Shaping a nanobody against a bacterial DUF523 protein

The starting design is a nanobody that rests mainly on loops of its target, a bacterial DUF523 domain-containing protein. All structures and binding verdicts here come from computation, not experiment.

Target: MALPPILVSACLVGLCSRYDGVCRPSTVCLDALRGLAWVPCCPEQLGGLPTPRLAADIDGGDGEAVLAGAARIIAKDGADVTASFLRGAEECGKIAAMLGARRAFLKARSPSCAVTGVIGVTAALLRRQGLTLDEF

Starting nanobody: QVQLQESGGGLVQAGGSLRLSCAASGSIFRRYPLGWYRQAPGKEREFVAAIFRNGATNYADSVKGRFTISRDNAKNTVYLQMNSLKPEDTAVYYCAVDASRDEPVDYWGQGTQVTVSS

Here is the predicted structure of the unmutated complex.
């Protein structure tokens, strides 16, 4: 009867988990979640990164390349944060598996969560796990 | 239109101090983290320091303990206090927006020269 909960990027529901620590809920995402069960997660925080943190991006490919060991995640100060991004993706995958989640609502243009364009590390992992991804 | 304007550069002896200022437009100052970068002749531009809206800071290892970034919300201004200057600190210093790529704002100041003589 009850549908499994939707996994959702934490910033979309208003948690202050963005790289800059600012709270920016998406009203479009919240409307789409109305009446549904959901669980927020932030892959970058789950991977042990602080809030706030210097912005980071994929160097040398996309999130699939990062999972394959062919690309890295580099912060604006040059720090390699790839291990943290991979850890966060794995933790999101565990949450999805434990909850039986089949869908994720993910933040656009994020190095963790983007679905279109340059796919993020967590988005790539969840897609490999068979989740249906929607982008906001 | 000028979004970021640096001032306070100059010539200083090794061991001396300078304070750089970056005046930002109110919309930029209130929305984005701000930072300082520097570029020495023949070298790549490198990160120096950043300050977030909540006051948290990050520093390059090469300047920790010597440089302090701060912000004055009343003046929409970010400062870089540079103490114990070394000849290696000689560079053009730029104020910049330190936003994520999902915010396509890539604003930089025109730069201010800092020269540290031995």
């Amino acid at each position: 009867m009850a549908l499994p909960p939707i996994l959702v990027s934490a910033c979309l529901v208003g948690l202050c988990s963005r790289y800059d620590g600012v709270c920016r809920p998406s009203t479009v995402c919240l409307d789409a979640l109305r009446g549904l069960a959901w669980v927020p997660c932030c892959p970058e925080q789950l991977g042990g990164l602080p809030t706030p943190r210097l912005a980071a991006d994929i160097d040398g490919g996309d999130g699939e390349a990062v999972l394959a060991g062919a690309a890295r995640i580099i912060a604006k100060d040059g720090a390699d944060v790839t291990a943290s991004f991979l850890r966060g993706a794995e933790e999101c995958g565990k949450i999805a598996a434990m909850l039986g989640a089949r869908r994720a609502f993910l933040k656009a243009r994020s190095p963790s969560c983007a679905v279109t364009g340059v796919i993020g590390v967590t988005a790539a992992l969840l897609r490999r796990q068979g989740l249906t991804l929607d982008e906001f | 239109q000028v979004q970021l304007q640096e001032s306070g550069g100059g010539l200083v002896q090794a061991g001396g101090s300078l304070r750089l200022s970056c005046a930002a437009s109110g919309s930029i100052f209130r929305r984005y983290p701000l930072g300082w970068y520097r570029q020495a002749p023949g070298k790549e531009r490198e990160f120096v320091a950043a300050i977030f809206r909540n006051g948290a800071t990050n520093y390059a290892d090469s300047v920790k303990g010597r440089f302090t970034i701060s912000r004055d919300n009343a003046k929409n201004t970010v400062y870089l206090q540079m103490n114990s200057l070394k000849p290696e600190d000689t560079a053009v210093y730029y104020c910049a927006v330190d936003a994520s790529r999902d915010e396509p704002v890539d604003y930089w100041g025109q730069g201010t020269q800092v020269t540290v003589s031995s």

Residues are numbered sequentially along each chain, not by an antibody scheme. The binder's Phe52, in CDR2, lies against target Asp20, Pro52, Arg53 and Leu54, while framework Phe47 meets target Leu54 and Asp77. In CDR3, Arg101, Asp102 and Glu103 form salt bridges with target Asp57, Lys107 and Arg18, respectively. Each mutant is built from and compared with the reference, the best design so far.

What does S100G/E103D do in CDR3?

Prediction: It gives a better predicted binder and becomes the reference. Gly100 gives up serine's packing against target Tyr19 but keeps the backbone hydrogen bond. The shorter Asp103 still pairs with target Arg18 and adds a hydrogen bond to Tyr19. Smaller residues may let the loop settle, though neither mutation is tested alone.

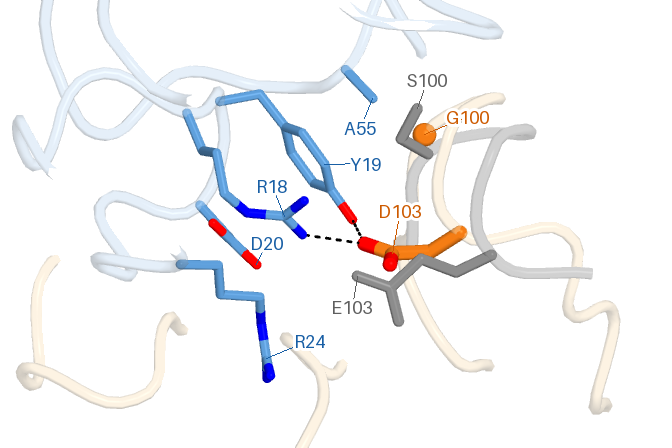
S100G/E103D near target Arg18, Tyr19 and Asp20, with old side chains gray, new ones orange and target residues blue. Here and below, any dashes link polar atoms that lie close in one sampled model; some don't hold up in repeat predictions, and the text doesn't count them.

How does R31I/A99K, in CDR1 and CDR3, fare?

Prediction: This mutant is a much poorer predicted binder. Ile31 removes a like-charge pairing with target Arg24, and Lys99 keeps the backbone hydrogen bond to target Lys76. However, binder Arg101 loses its bond to the backbone of target Arg109, hinting that CDR3 shifts.

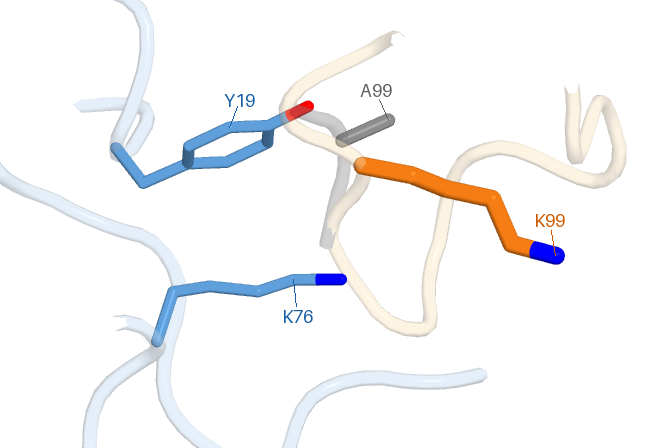
A99K with target Tyr19 and Lys76.

What follows from R101F/P104L in CDR3?

Prediction: A much poorer predicted binder results. Phe101 lies against target Ala56, Asp57 and Lys76, but cannot reproduce arginine's salt bridge to Asp57 or its hydrogen bonds to the Arg109 and Ser110 backbone. That loss is the likelier cause, since binder position 104 only grazes the target before and after.

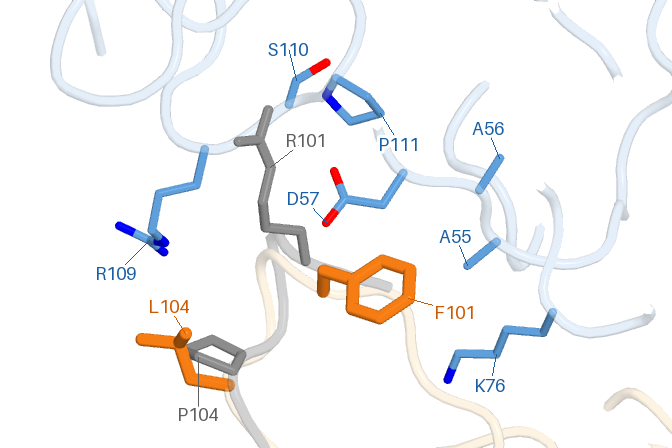
R101F/P104L with target Asp57, Lys76, Arg109 and Ser110.

What about F52I/G100L, spanning CDR2 and CDR3?

Prediction: It is a far poorer predicted binder, with no reliable placement on the target. It removes the binder's broad Phe52 ring and adds bulk where Gly100 bonds to target Tyr19. Either could be responsible.

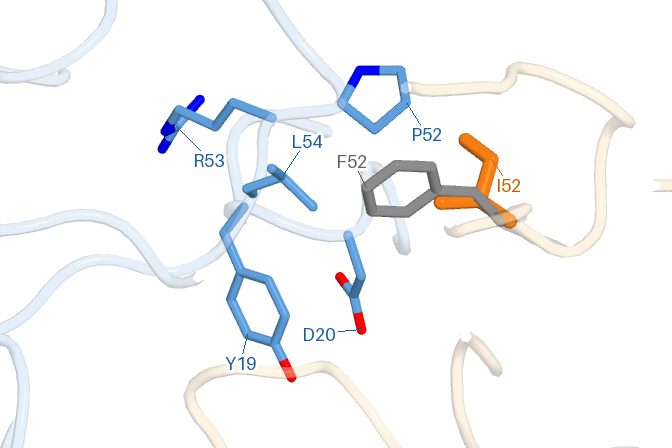
F52I overlaid on the reference pose, with target Asp20, Pro52, Arg53 and Leu54.

How does CDR3 respond to D98G/D102F?

Prediction: The mutant is a much poorer predicted binder, and its docking is uncertain. In the reference, Asp98 only brushes the target, while Asp102 now pairs with target Arg18. Phenylalanine cannot make that salt bridge, and glycine may loosen the loop.

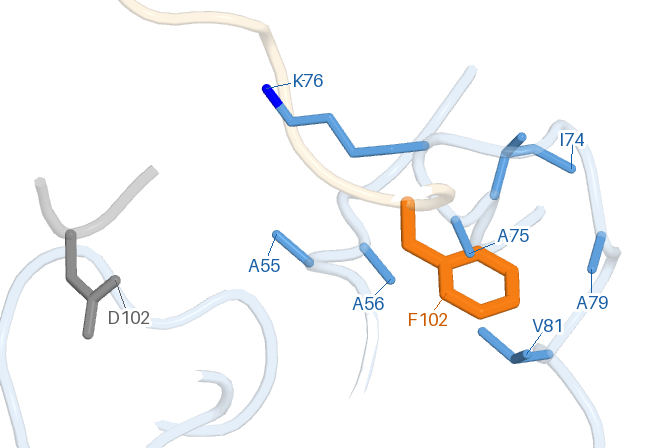
D102F overlaid on the reference pose, with target Ala55, Ala56, Ile74 and Lys76.

Where does A56F/A99G, in CDR2 and CDR3, lead?

Prediction: It leads to a far poorer predicted binder. Phe56 makes fuller contact with target Pro52, and Gly99 still bonds to target Lys76. Hydrogen bonds from binder Arg101 and Asp102 to target Arg109 are lost or rearranged, so added loop flexibility is one possible cause.

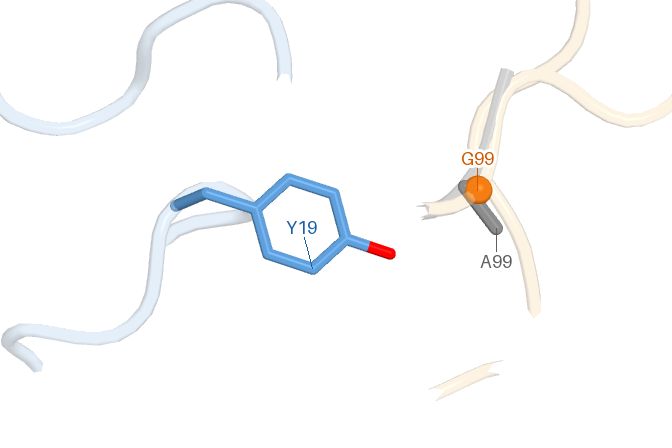
A99G with target Tyr19.

What happens with G100L/D103L in CDR3?

Prediction: This pair makes a much poorer predicted binder. Leu100 nestles against target Tyr19, Ala55 and Pro111 but loses glycine's backbone hydrogen bond. Leu103 holds no lasting contact, and neither it nor binder Asp102 pairs with target Arg18. Nonpolar contact apparently cannot replace this polar network.

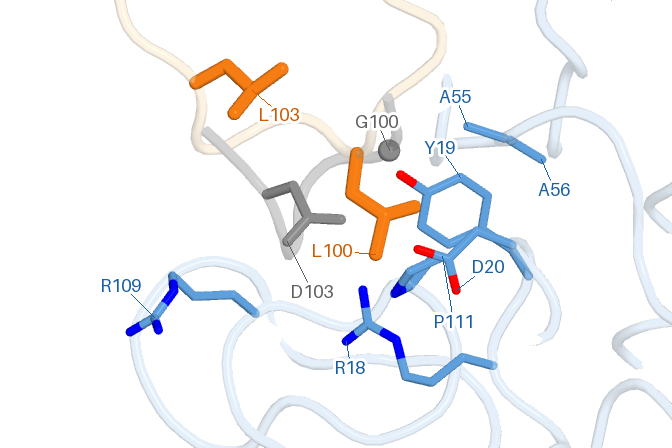
G100L/D103L with target Arg18, Tyr19, Ala55 and Pro111.

What does A99K do alone?

Prediction: It too is a far poorer predicted binder, so this mutation suffices without R31I. Here Lys99 loses the backbone bond to target Lys76, and binder Arg101 again lets go of the target's Arg109 backbone. A long side chain seems to fit badly at this point in CDR3.

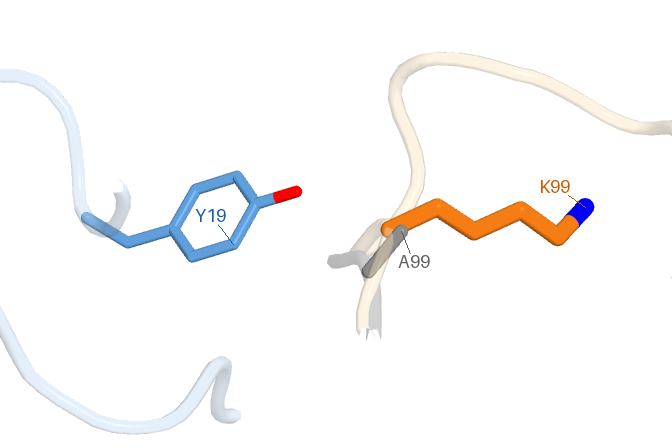
A99K beside target Tyr19.

How does F52R/A99D compare?

Prediction: The result is a much poorer predicted binder with no dependable pose. Charges replace both the CDR2 ring that covers target Pro52 and Leu54 and the small CDR3 alanine bonded to target Lys76. Their separate effects are unknown.

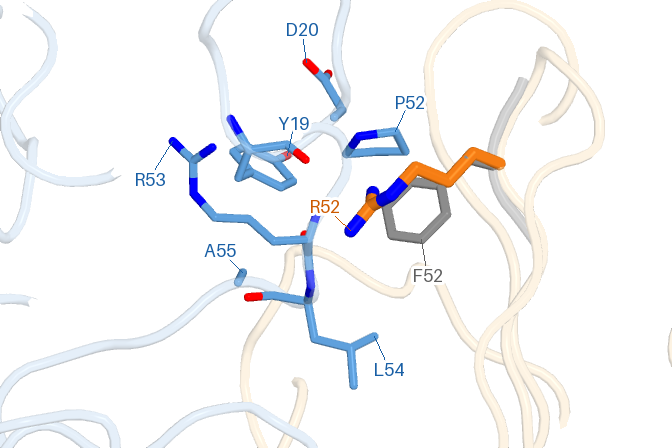
F52R overlaid on the reference pose, with target Asp20, Pro52, Arg53 and Leu54.

What comes of N58Y/D102F, in CDR2 and CDR3?

Prediction: It is a comparable predicted binder, and the reference stays. Tyr58 extends asparagine's contact with target Leu54 to Pro52 and Arg53. Phe102 trades the salt bridge with target Arg18 for broad packing that includes Tyr19 and Pro111, while binder Gly100 and Arg101 each lose a hydrogen bond. Gains and losses may cancel. Phe102 can thus be accommodated, which casts suspicion on the earlier D98G.

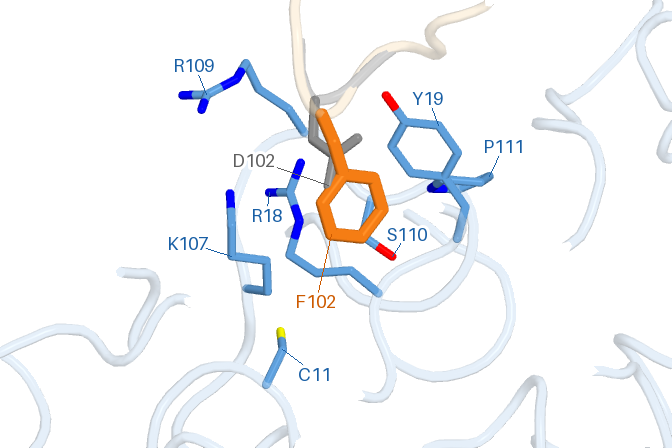
D102F with target Arg18, Tyr19, Lys107 and Pro111.

And N58K/D102E at the same positions?

Prediction: This is a better predicted binder, and both mutations are carried forward. Lys58 touches target Leu54 as asparagine did. Glu102 loses the salt bridge to target Arg18 but keeps the backbone bond to Arg109 and lies against Tyr19 and Ser110. Its longer reach may help, though the contacts do not clearly explain the gain.

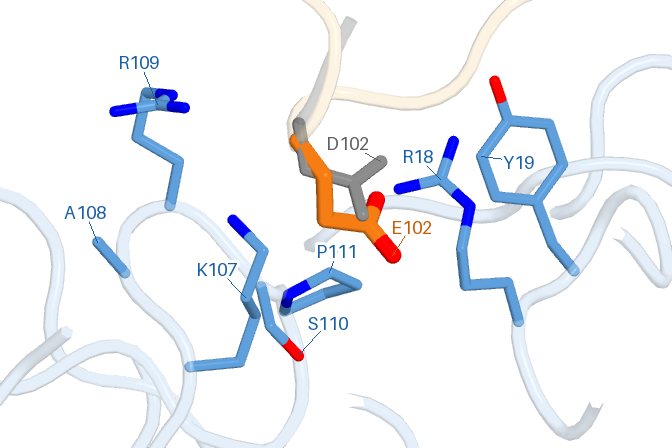
D102E with target Arg18, Tyr19, Arg109 and Ser110.

What is the effect of D98T/D103K in CDR3?

Prediction: The mutant is a far poorer predicted binder and cannot be placed with confidence. Binder Asp98 had rested against target Lys76, and Asp103 had bonded to target Arg18 and Tyr19. Putting a positive charge opposite Arg18 is a plausible cause, although threonine may contribute.

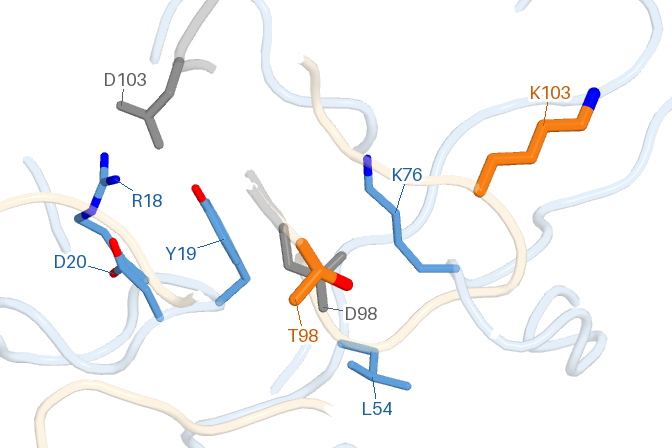
D98T/D103K overlaid on the reference pose, with target Arg18, Tyr19 and Lys76.

How does R101Y fare?

Prediction: Tyrosine makes a much poorer predicted binder. It touches many target residues and hydrogen-bonds to Asp57 and Val118, but loses the Asp57 salt bridge and the bonds to the Arg109 and Ser110 backbone. Together with the Phe101 mutant, this suggests that the site needs arginine's charge and multiple hydrogen-bond donors.

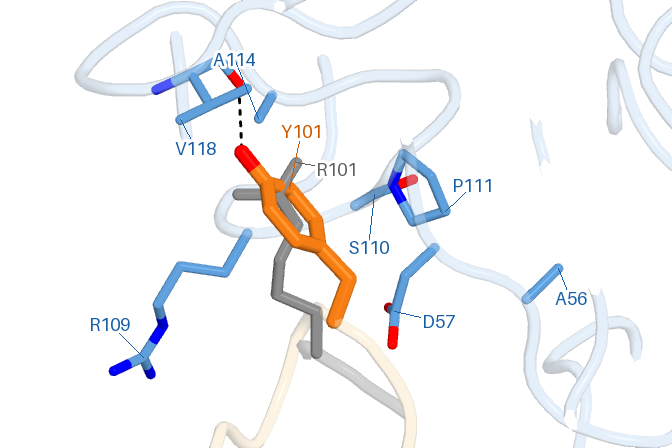
R101Y with target Asp57, Arg109, Ser110 and Val118.

What does F52Y/A99L bring?

Prediction: It yields a far poorer predicted binder whose position is unresolved. Tyr52 adds only a hydroxyl to the ring facing target Pro52 and Leu54, while Leu99 enlarges a position that took lysine badly. Leucine is a reasonable suspect, but the pair cannot settle it.

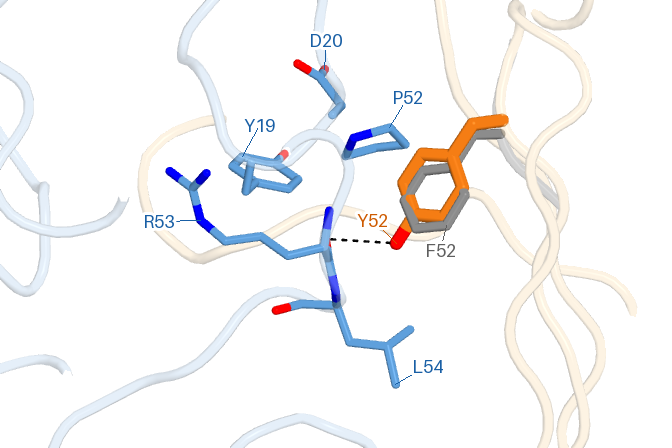
F52Y with target Asp20, Pro52, Arg53 and Leu54.

What happens with D98L in CDR3?

Prediction: A better predicted binder emerges and becomes the reference. Where aspartate rested against target Lys76, leucine only skims Tyr19, Leu54, Ala55 and Lys76. The gains lie elsewhere: framework Tyr37 bonds to the target's Lys76 backbone, binder Lys58 pairs with target Asp77, and binder Pro33 meets Tyr19. Removing a charge beside partly nonpolar surface may let the nanobody seat better.

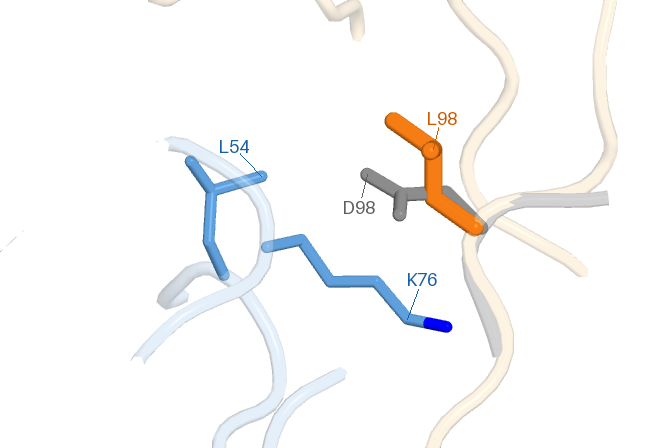
D98L with target Leu54 and Lys76.

What does A99M do next door?

Prediction: It is a much poorer predicted binder. Met99 keeps the backbone bond to target Lys76, but binder Glu102 loses contact with target Tyr19. These small changes explain little, though methionine is uncharged, which points to size as the problem it shares with lysine.

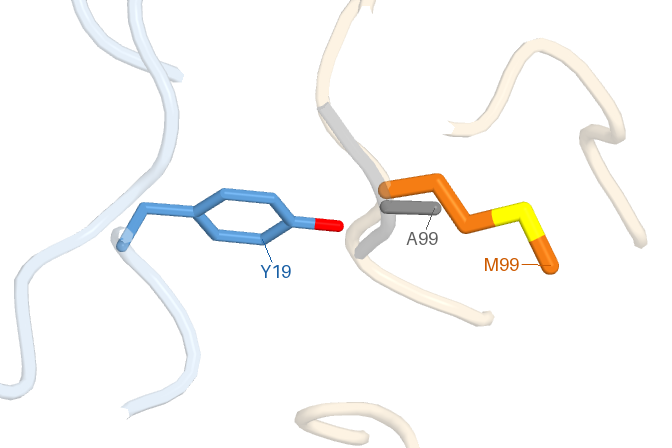
A99M with target Tyr19.

The best design carries N58K/D98L/S100G/D102E/E103D. It is a far better predicted binder than the start, with a confidently modelled interface.

Final nanobody: QVQLQESGGGLVQAGGSLRLSCAASGSIFRRYPLGWYRQAPGKEREFVAAIFRNGATKYADSVKGRFTISRDNAKNTVYLQMNSLKPEDTAVYYCAVLAGREDPVDYWGQGTQVTVSS

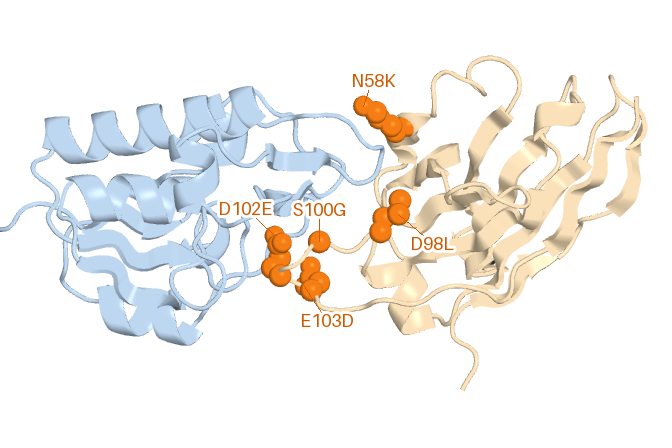
The final complex, with the target pale blue, the binder pale orange and side chains that differ from the start as orange spheres.

The predictions favor a CDR3 anchored by Arg101, facing target Asp57 and nearby backbone, and by Asp103, facing target Arg18 and Tyr19. Between the bulkier binder residues, they favor small Ala99 and Gly100, whose backbones bond to target Lys76 and Tyr19. Leucine suits binder position 98, and Glu102 works alongside Lys58, which can reach target Asp77. Phe52 is worth keeping over target Pro52 and Leu54, although it is only ever replaced in paired mutations.

The predictions argue against long side chains at binder position 99 and aromatic substitutes at 101. Less certainly, they disfavor bulk at 100 and loss of the acid at 103.